User: The target is a bacterial type II toxin-antitoxin system RelE/ParE family toxin.

Target sequence: MRTFVVINENIQTQLDKDIKSALFDEEVRLLIAFWKTEIEEIGFDDYLISDLAQSLDDHRLSKDRQGERSITLNPKGGRLIYKYFKGKVTVKVIKISPDHNYS

Starting nanobody, numbered sequentially along the chain: EVQLVESGGGLVQAGGSLGLSCSASGLPVRLVANGWYRQAPGKQREFVARIRSNGKTDYADTVKGRFTISRDNAKNTVYLQMNSLKPEDTAVYYCSSLPSSGREYWGQGTLVTVSS

Here is the predicted structure of the unmutated complex.
């Protein structure tokens, strides 16, 4: 069953701004596009046990972000936060942050 | 579009050393398994070395102790350092990248000739 990865326009616009402001390097676009493509190719369940997920330190969040997951985008601590909706077979990107501060 | 471009091949005398590079575009080398394979005339392509996303390496028995695979994540490049070269190391060397999806990518190869 094919998984879809959704990055809404407002998330993409903020990423573009952060790259233009040098809060992210341009290569983060490549990483996010690759991450999306791999998940869509293999499905979310297989992605979670993959070397890709491990390499990105994919893990569940707790407390105020229970039900959400995080991947690490760069050594500076950039993060992509997402949620998986099993009924829709959809990964929805919630936030792309250039540092650990998710708020 | 994923592209892998090998370089560094050439003619070298037995006992010598040669370094190969594989420049990748369209995928981040740090997130995939990367490898080197070689094919001598009239033979099947054979495994030489692999570096996994977690940094673990594997080598064919015929090259252990002589060849070293490495990568530079910032340059998005994979390397093969070949020492103590022998005539039987003569081959076209190909780099490969294998994402979790299983879709393998290959370069066009670079010729290494080891003379006596």
């Amino acid at each position: 069953m094919r998984t879809f990865v959704v990055i809404n326009e407002n998330i993409q616009t903020q990423l573009d701004k952060d790259i233009k402001s040098a809060l992210f390097d341009e290569e983060v676009r490549l990483l996010i596009a690759f991450w999306k493509t791999e998940i869509e190719e293999i499905g979310f369940d297989d992605y979670l046990i993959s070397d890709l997920a491990q390499s990105l330190d994919d893990h569940r969040l707790s407390k105020d972000r229970q039900g959400e997951r995080s991947i690490t985008l760069n050594p500076k601590g950039g993060r992509l936060i997402y949620k998986y909706f099993k009924g829709k077979v959809t990964v929805k990107v919630i936030k792309i942050s250039p540092d650990h501060n998710y708020s | 579009e994923v592209q892998l471009v090998e370089s560094g091949g050439g003619l070298v005398q037995a006992g010598g050393s040669l370094g190969l590079s594989c420049s990748a575009s369209g995928l981040p080398v740090r997130l995939v398994a990367n490898g080197w394979y070689r094919q001598a005339p009239g033979k099947q392509r054979e495994f030489v070395a692999r570096i996994r996303s977690n940094g673990k390496t594997d080598y064919a028995d015929t090259v252990k102790g002589r060849f070293t695979i490495s990568r530079d994540n910032a340059k998005n490049t994979v390397y093969l350092q070949m020492n103590s070269l022998k005539p039987e190391d003569t081959a076209v060397y190909y780099c490969s990248s294998l994402p979790s999806s299983g879709r393998e990518y290959w370069g066009q190869g670079t010729l290494v000739t080891v003379s006596s």

Model: Structures and outcomes here are all computational predictions, not assay measurements.

User: What does P28I do in the nanobody's CDR1?

Model: Predicted binding is weaker. Pro28 rests against the target's Leu30 and Phe34, but with isoleucine the model finds no reliable pose, so contacts cannot explain the loss. The starting design remains the incumbent.

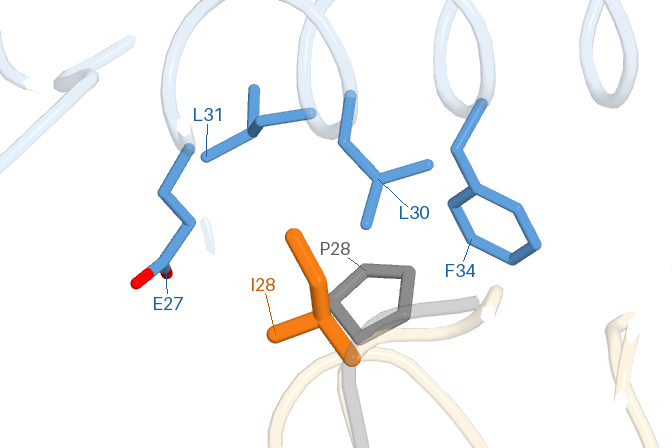
P28I beside target Glu27, Leu30, Leu31 and Phe34, with the old side chain gray, the new one orange and target residues blue. These views use one predicted model apiece and draw its polar contacts as dashes; only those that persist from model to model count as bonds in the text.

User: And P99T, in CDR3?

Model: This variant outperforms in silico and becomes the incumbent. Proline and threonine both lie against the target's Phe34, so the contacts leave the gain unexplained. Threonine adds a hydroxyl and frees the backbone from proline's ring, either of which might help.

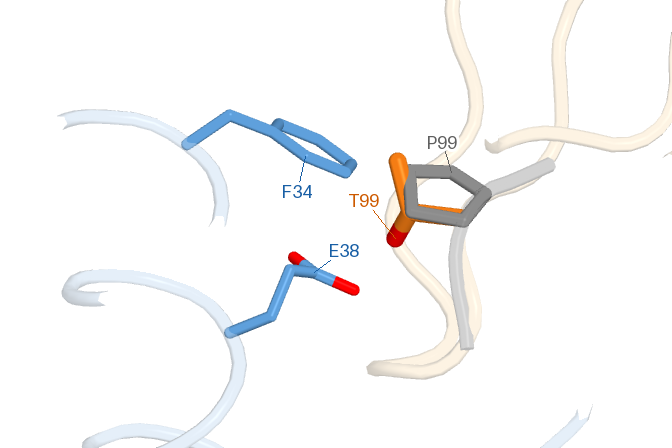
P99T with target Phe34 and Glu38.

User: How does S101F fare, further along CDR3?

Model: It is far less likely to bind, by the model. Ser101 hydrogen-bonds to the target's Glu38 through both backbone and side chain, and touches Glu41. The variant has no dependable pose; a bulky ring without a hydroxyl probably suits this acidic spot poorly.

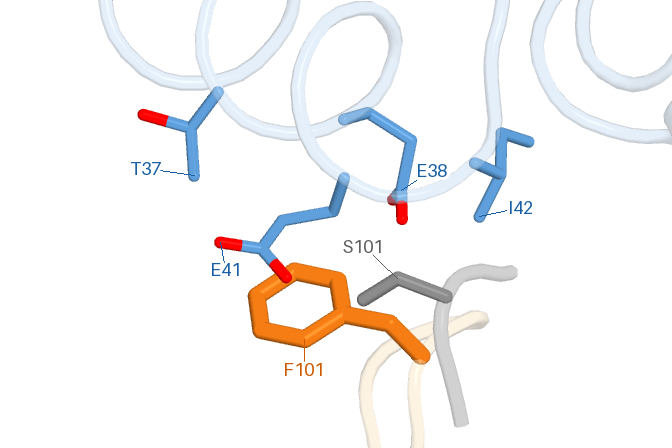
S101F with target Thr37, Glu38, Glu41 and Ile42.

User: What about P28D?

Model: It is predicted to diminish binding sharply, and no trustworthy pose emerges. Proline's partners on the target, Leu30 and Phe34, are hydrophobic, so placing a carboxylate against them is plausibly costly.

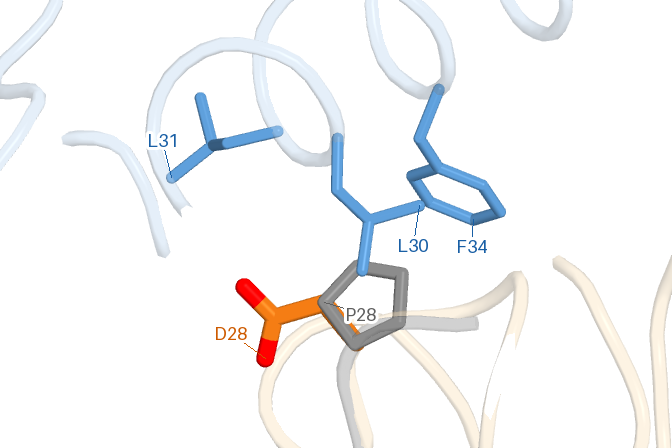
P28D laid onto the earlier design's pose, with target Leu30, Leu31 and Phe34.

User: What happens with T99V?

Model: The variant underperforms badly in silico. Valine keeps the contact with target Phe34 and also presses against Glu38. It has nearly threonine's shape with a methyl in place of the hydroxyl, which suggests that a polar group is preferable beside that carboxylate.

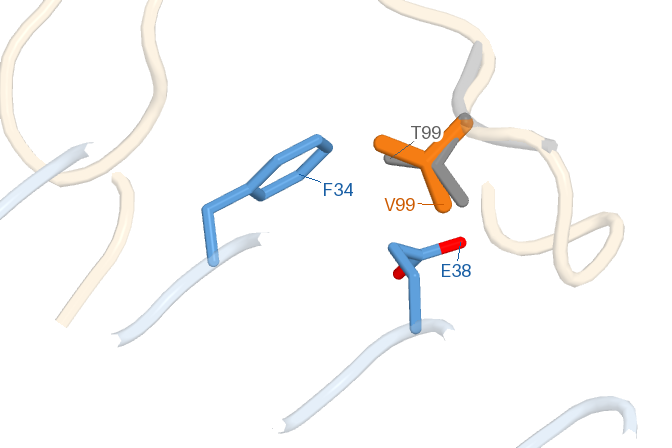
T99V with target Phe34 and Glu38.

User: And T99R?

Model: Predicted binding is much weaker. Arginine still meets target Phe34, lies along Glu38, and forms salt bridges with Glu38 and Glu41. However, the binder's Ser101 loses a hydrogen bond to Glu38, so the long side chain may be disrupting an arrangement that already serves these glutamates.

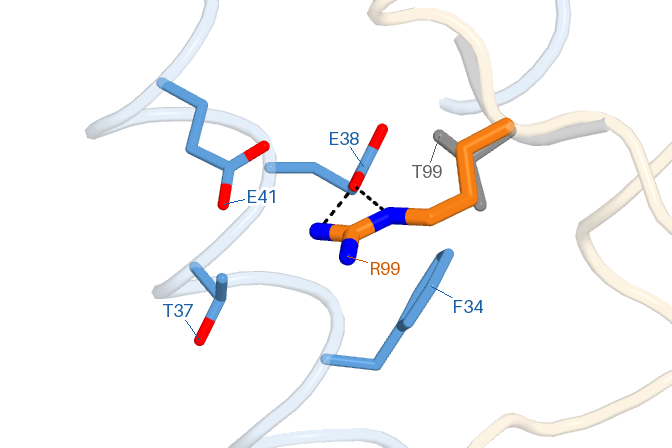
T99R with target Phe34, Thr37, Glu38 and Glu41.

User: How does T99K compare with the incumbent?

Model: It is less likely to bind, by the model. Lysine makes the same target contacts as arginine, including both salt bridges. Meanwhile the binder loses the Ser101 hydrogen bond to Glu38 and the Arg103 salt bridge to Glu41. The new charge seems to compete with its neighbors for partners.

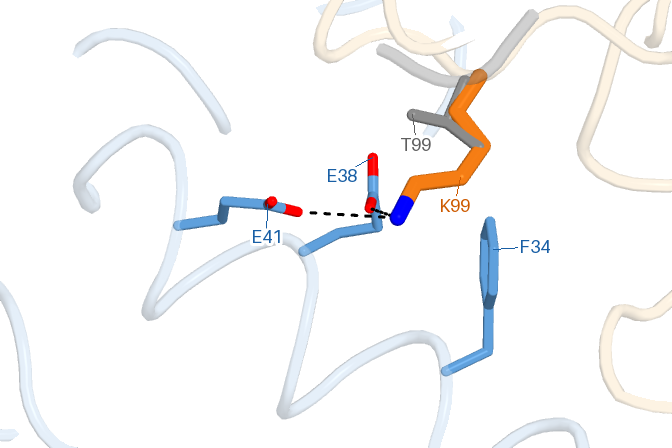
T99K with target Phe34, Glu38 and Glu41.

User: What does T99S do?

Model: It underperforms in silico. Serine stays against target Phe34 and hydrogen-bonds to Glu38, while the binder's Arg103 settles against Glu41, but the binder's Leu27 loses its packing with Phe34. Threonine's methyl may help seat the loops in this design, so Thr99 stays.

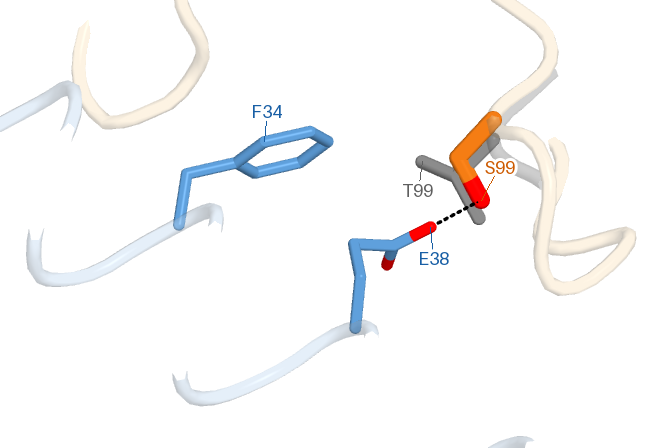
T99S with target Phe34 and Glu38.

User: What about L31Y, in CDR1?

Model: This substitution is predicted to diminish binding. The binder's Leu31 nestles among the target's Leu31, Phe34, Leu52 and Leu56. Tyrosine keeps the three leucines but trades Phe34 for Ser55, suggesting that its larger, flatter side chain fits this hydrophobic patch less well.

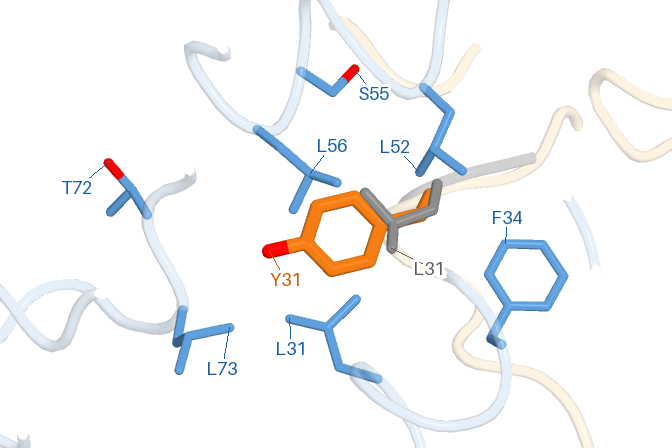
Binder L31Y with target Leu31, Phe34, Leu52, Ser55 and Leu56.

User: What does P28I do now that the incumbent carries Thr99?

Model: Predicted binding is stronger, and this variant becomes the incumbent. Where proline met target Leu30 and Phe34, isoleucine spreads across Glu27, Leu30 and Leu31. The binder's Ser101 gains a hydrogen bond to Glu41, though its Leu27 loosens from Phe34.

The same substitution underperforms alongside Pro99, so its value depends on context. Perhaps the two loops, which meet at target Phe34, accommodate isoleucine only once CDR3 has changed.

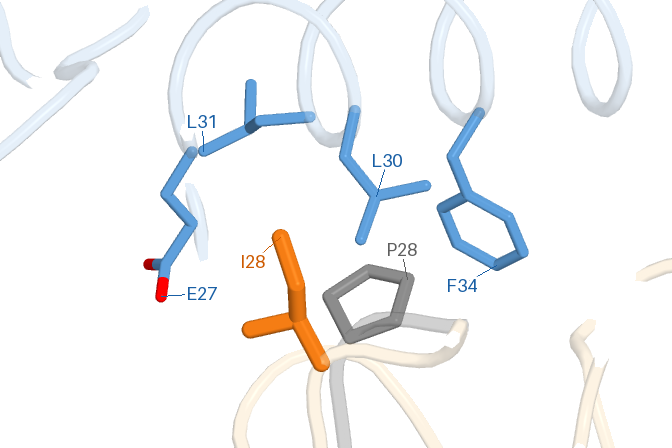
P28I with target Glu27, Leu30, Leu31 and Phe34.

User: How does S53N fare, in CDR2?

Model: It is more likely to bind, by the model, and is carried forward with Ile28 and Thr99. In the preceding design, Ser53 hydrogen-bonds to the backbone of target Asp51. Asparagine instead rests against Asp51 and hydrogen-bonds to Ser55. Its longer reach probably lets it engage both residues on this polar edge.

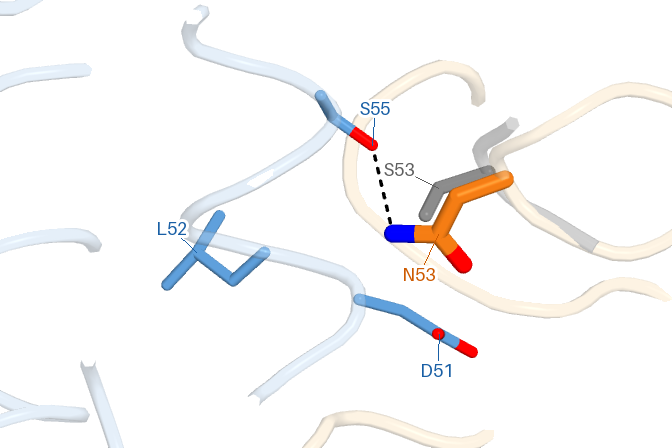
S53N with target Asp51, Leu52 and Ser55.

User: And S101R?

Model: The variant underperforms heavily in silico, and the model cannot place it with confidence. Arginine gives up serine's hydroxyl, which bonds to target Glu38. Since phenylalanine also fares poorly here, small size and close hydrogen bonding appear to matter more than a charge complementary to the glutamates.

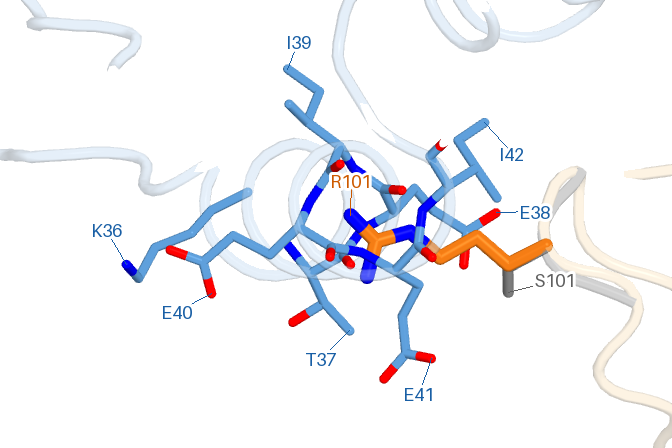
S101R laid onto the earlier design's pose, with target Thr37, Glu38, Glu41 and Ile42.

User: What does T99V do in the present incumbent?

Model: Predicted binding is again much weaker. As before, valine adds contact with target Glu38 to the one with Phe34. The repeated result supports the inference that this branched side chain needs a polar tip beside the glutamate.

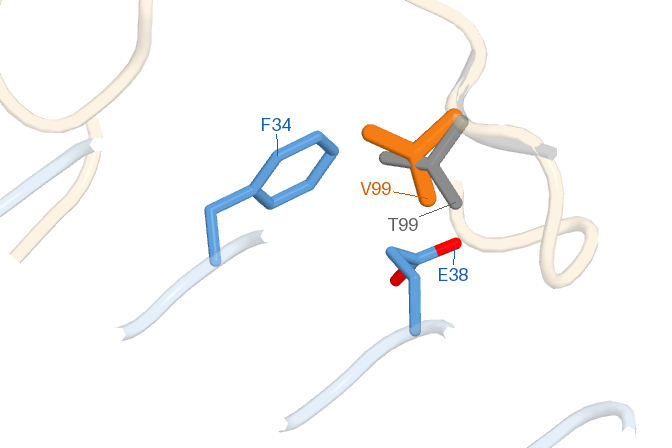
T99V with target Phe34 and Glu38.

User: What about R30T, in CDR1?

Model: It is predicted to diminish binding greatly. Arg30 hydrogen-bonds to the backbone of Leu73, in a target loop, whereas threonine only grazes the target's Ser55. It is probably too short to reach that anchor.

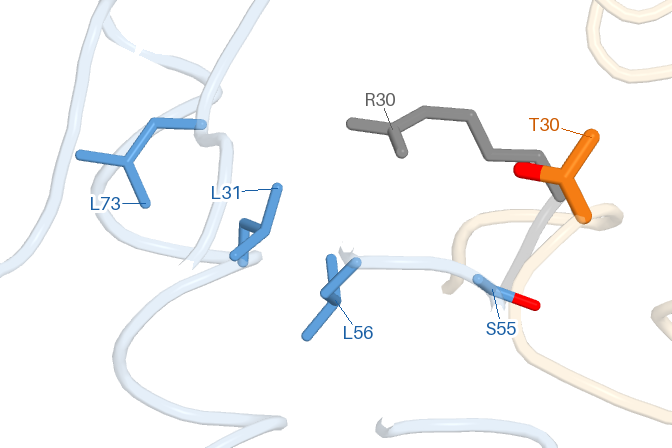
R30T with target Leu31, Ser55, Leu56 and Leu73.

User: And G102R, in CDR3?

Model: Predicted binding is about the same, so Gly102 stays. Neither residue makes lasting contact with the target. The binder's Arg30 loses its hydrogen bond to target Leu73 with no evident cost, so that bond alone may not explain the R30T result.

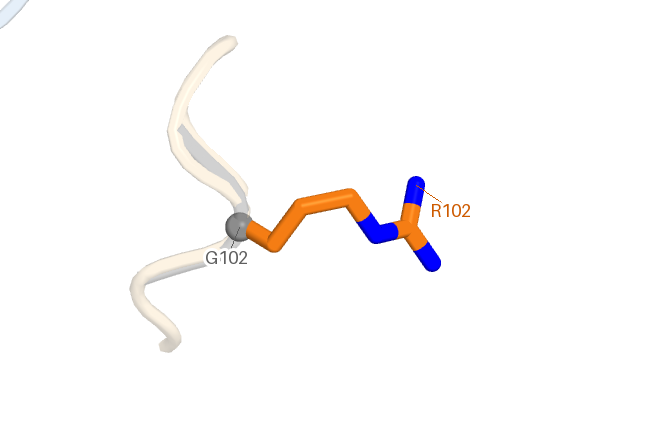
G102R, with no target residue close enough to be drawn.

User: What happens with L27A, in CDR1?

Model: It is far less likely to bind, by the model, and has no reliable pose. Leu27 only brushes target Leu30 and Phe34 in the incumbent, which hardly accounts for so large a loss. It may instead support the shape of CDR1.

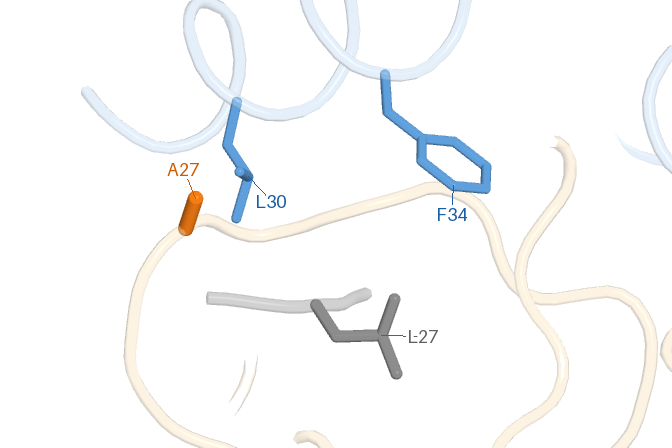
L27A laid onto the earlier design's pose, with target Leu30 and Phe34.

User: How does T99S fare alongside Ile28 and Asn53?

Model: It performs about equally in silico, and the incumbent stays. Serine keeps the contact with target Phe34 and again adds a hydrogen bond to Glu38. Threonine's methyl seems to matter less in this background, where the binder's Leu27 has already loosened from Phe34.

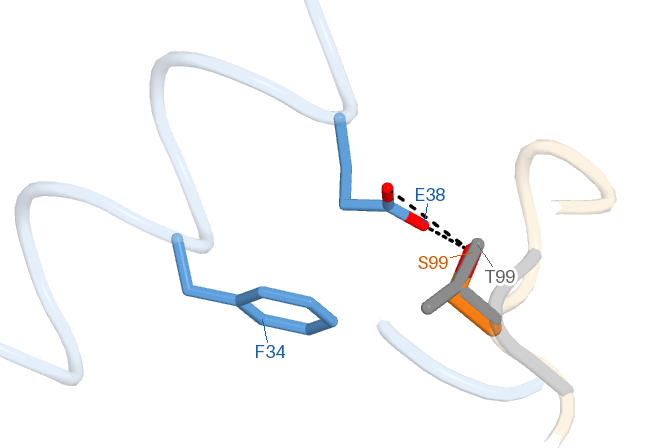
T99S with target Phe34 and Glu38.

User: Which design is best overall?

Model: The one carrying P28I/S53N/P99T. Its predicted binding is much stronger than the starting design's, and its interface is modelled with confidence.

Final sequence: EVQLVESGGGLVQAGGSLGLSCSASGLIVRLVANGWYRQAPGKQREFVARIRNNGKTDYADTVKGRFTISRDNAKNTVYLQMNSLKPEDTAVYYCSSLTSSGREYWGQGTLVTVSS

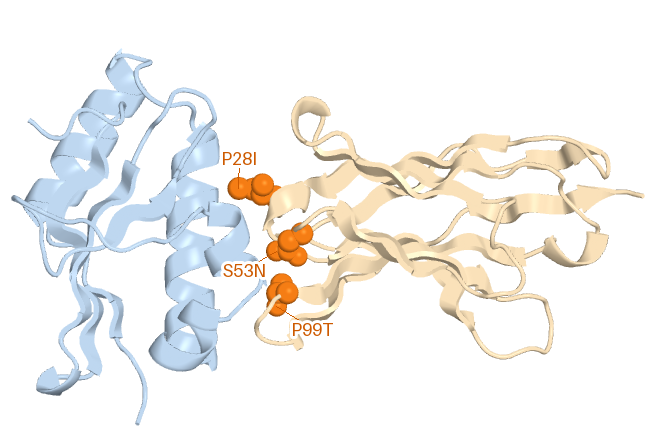
The final complex, with the target pale blue, the binder pale orange and the side chains that differ from the start as orange spheres.

User: What does this target want from a binder?

Model: The predictions favor nonpolar side chains on the target's hydrophobic patch and compact polar ones around it. The binder's Leu31 fits among target Leu31, Phe34, Leu52 and Leu56, with binder Val32 and Thr99 also covering Phe34. Binder Ile28 extends the packing toward target Leu30, though its benefit appears only with Thr99 in place.

At the target's Glu38 and Glu41, the predictions favor the Ser100 backbone, a small hydrogen-bonding Ser101 and a salt bridge from Arg103. Position 99 does best with a small hydroxyl-bearing residue, threonine being more consistent than serine. Elsewhere, binder Asn53 suits target Asp51 and Ser55, and the long Arg30 reaches target Leu73.

On the binder, the predictions argue against shortening Leu27 or Arg30, aspartate at 28, tyrosine at 31, bulk at 101, and valine or a long positive side chain at 99. Extra salt bridges there come at the expense of existing bonds and leave predicted binding weaker.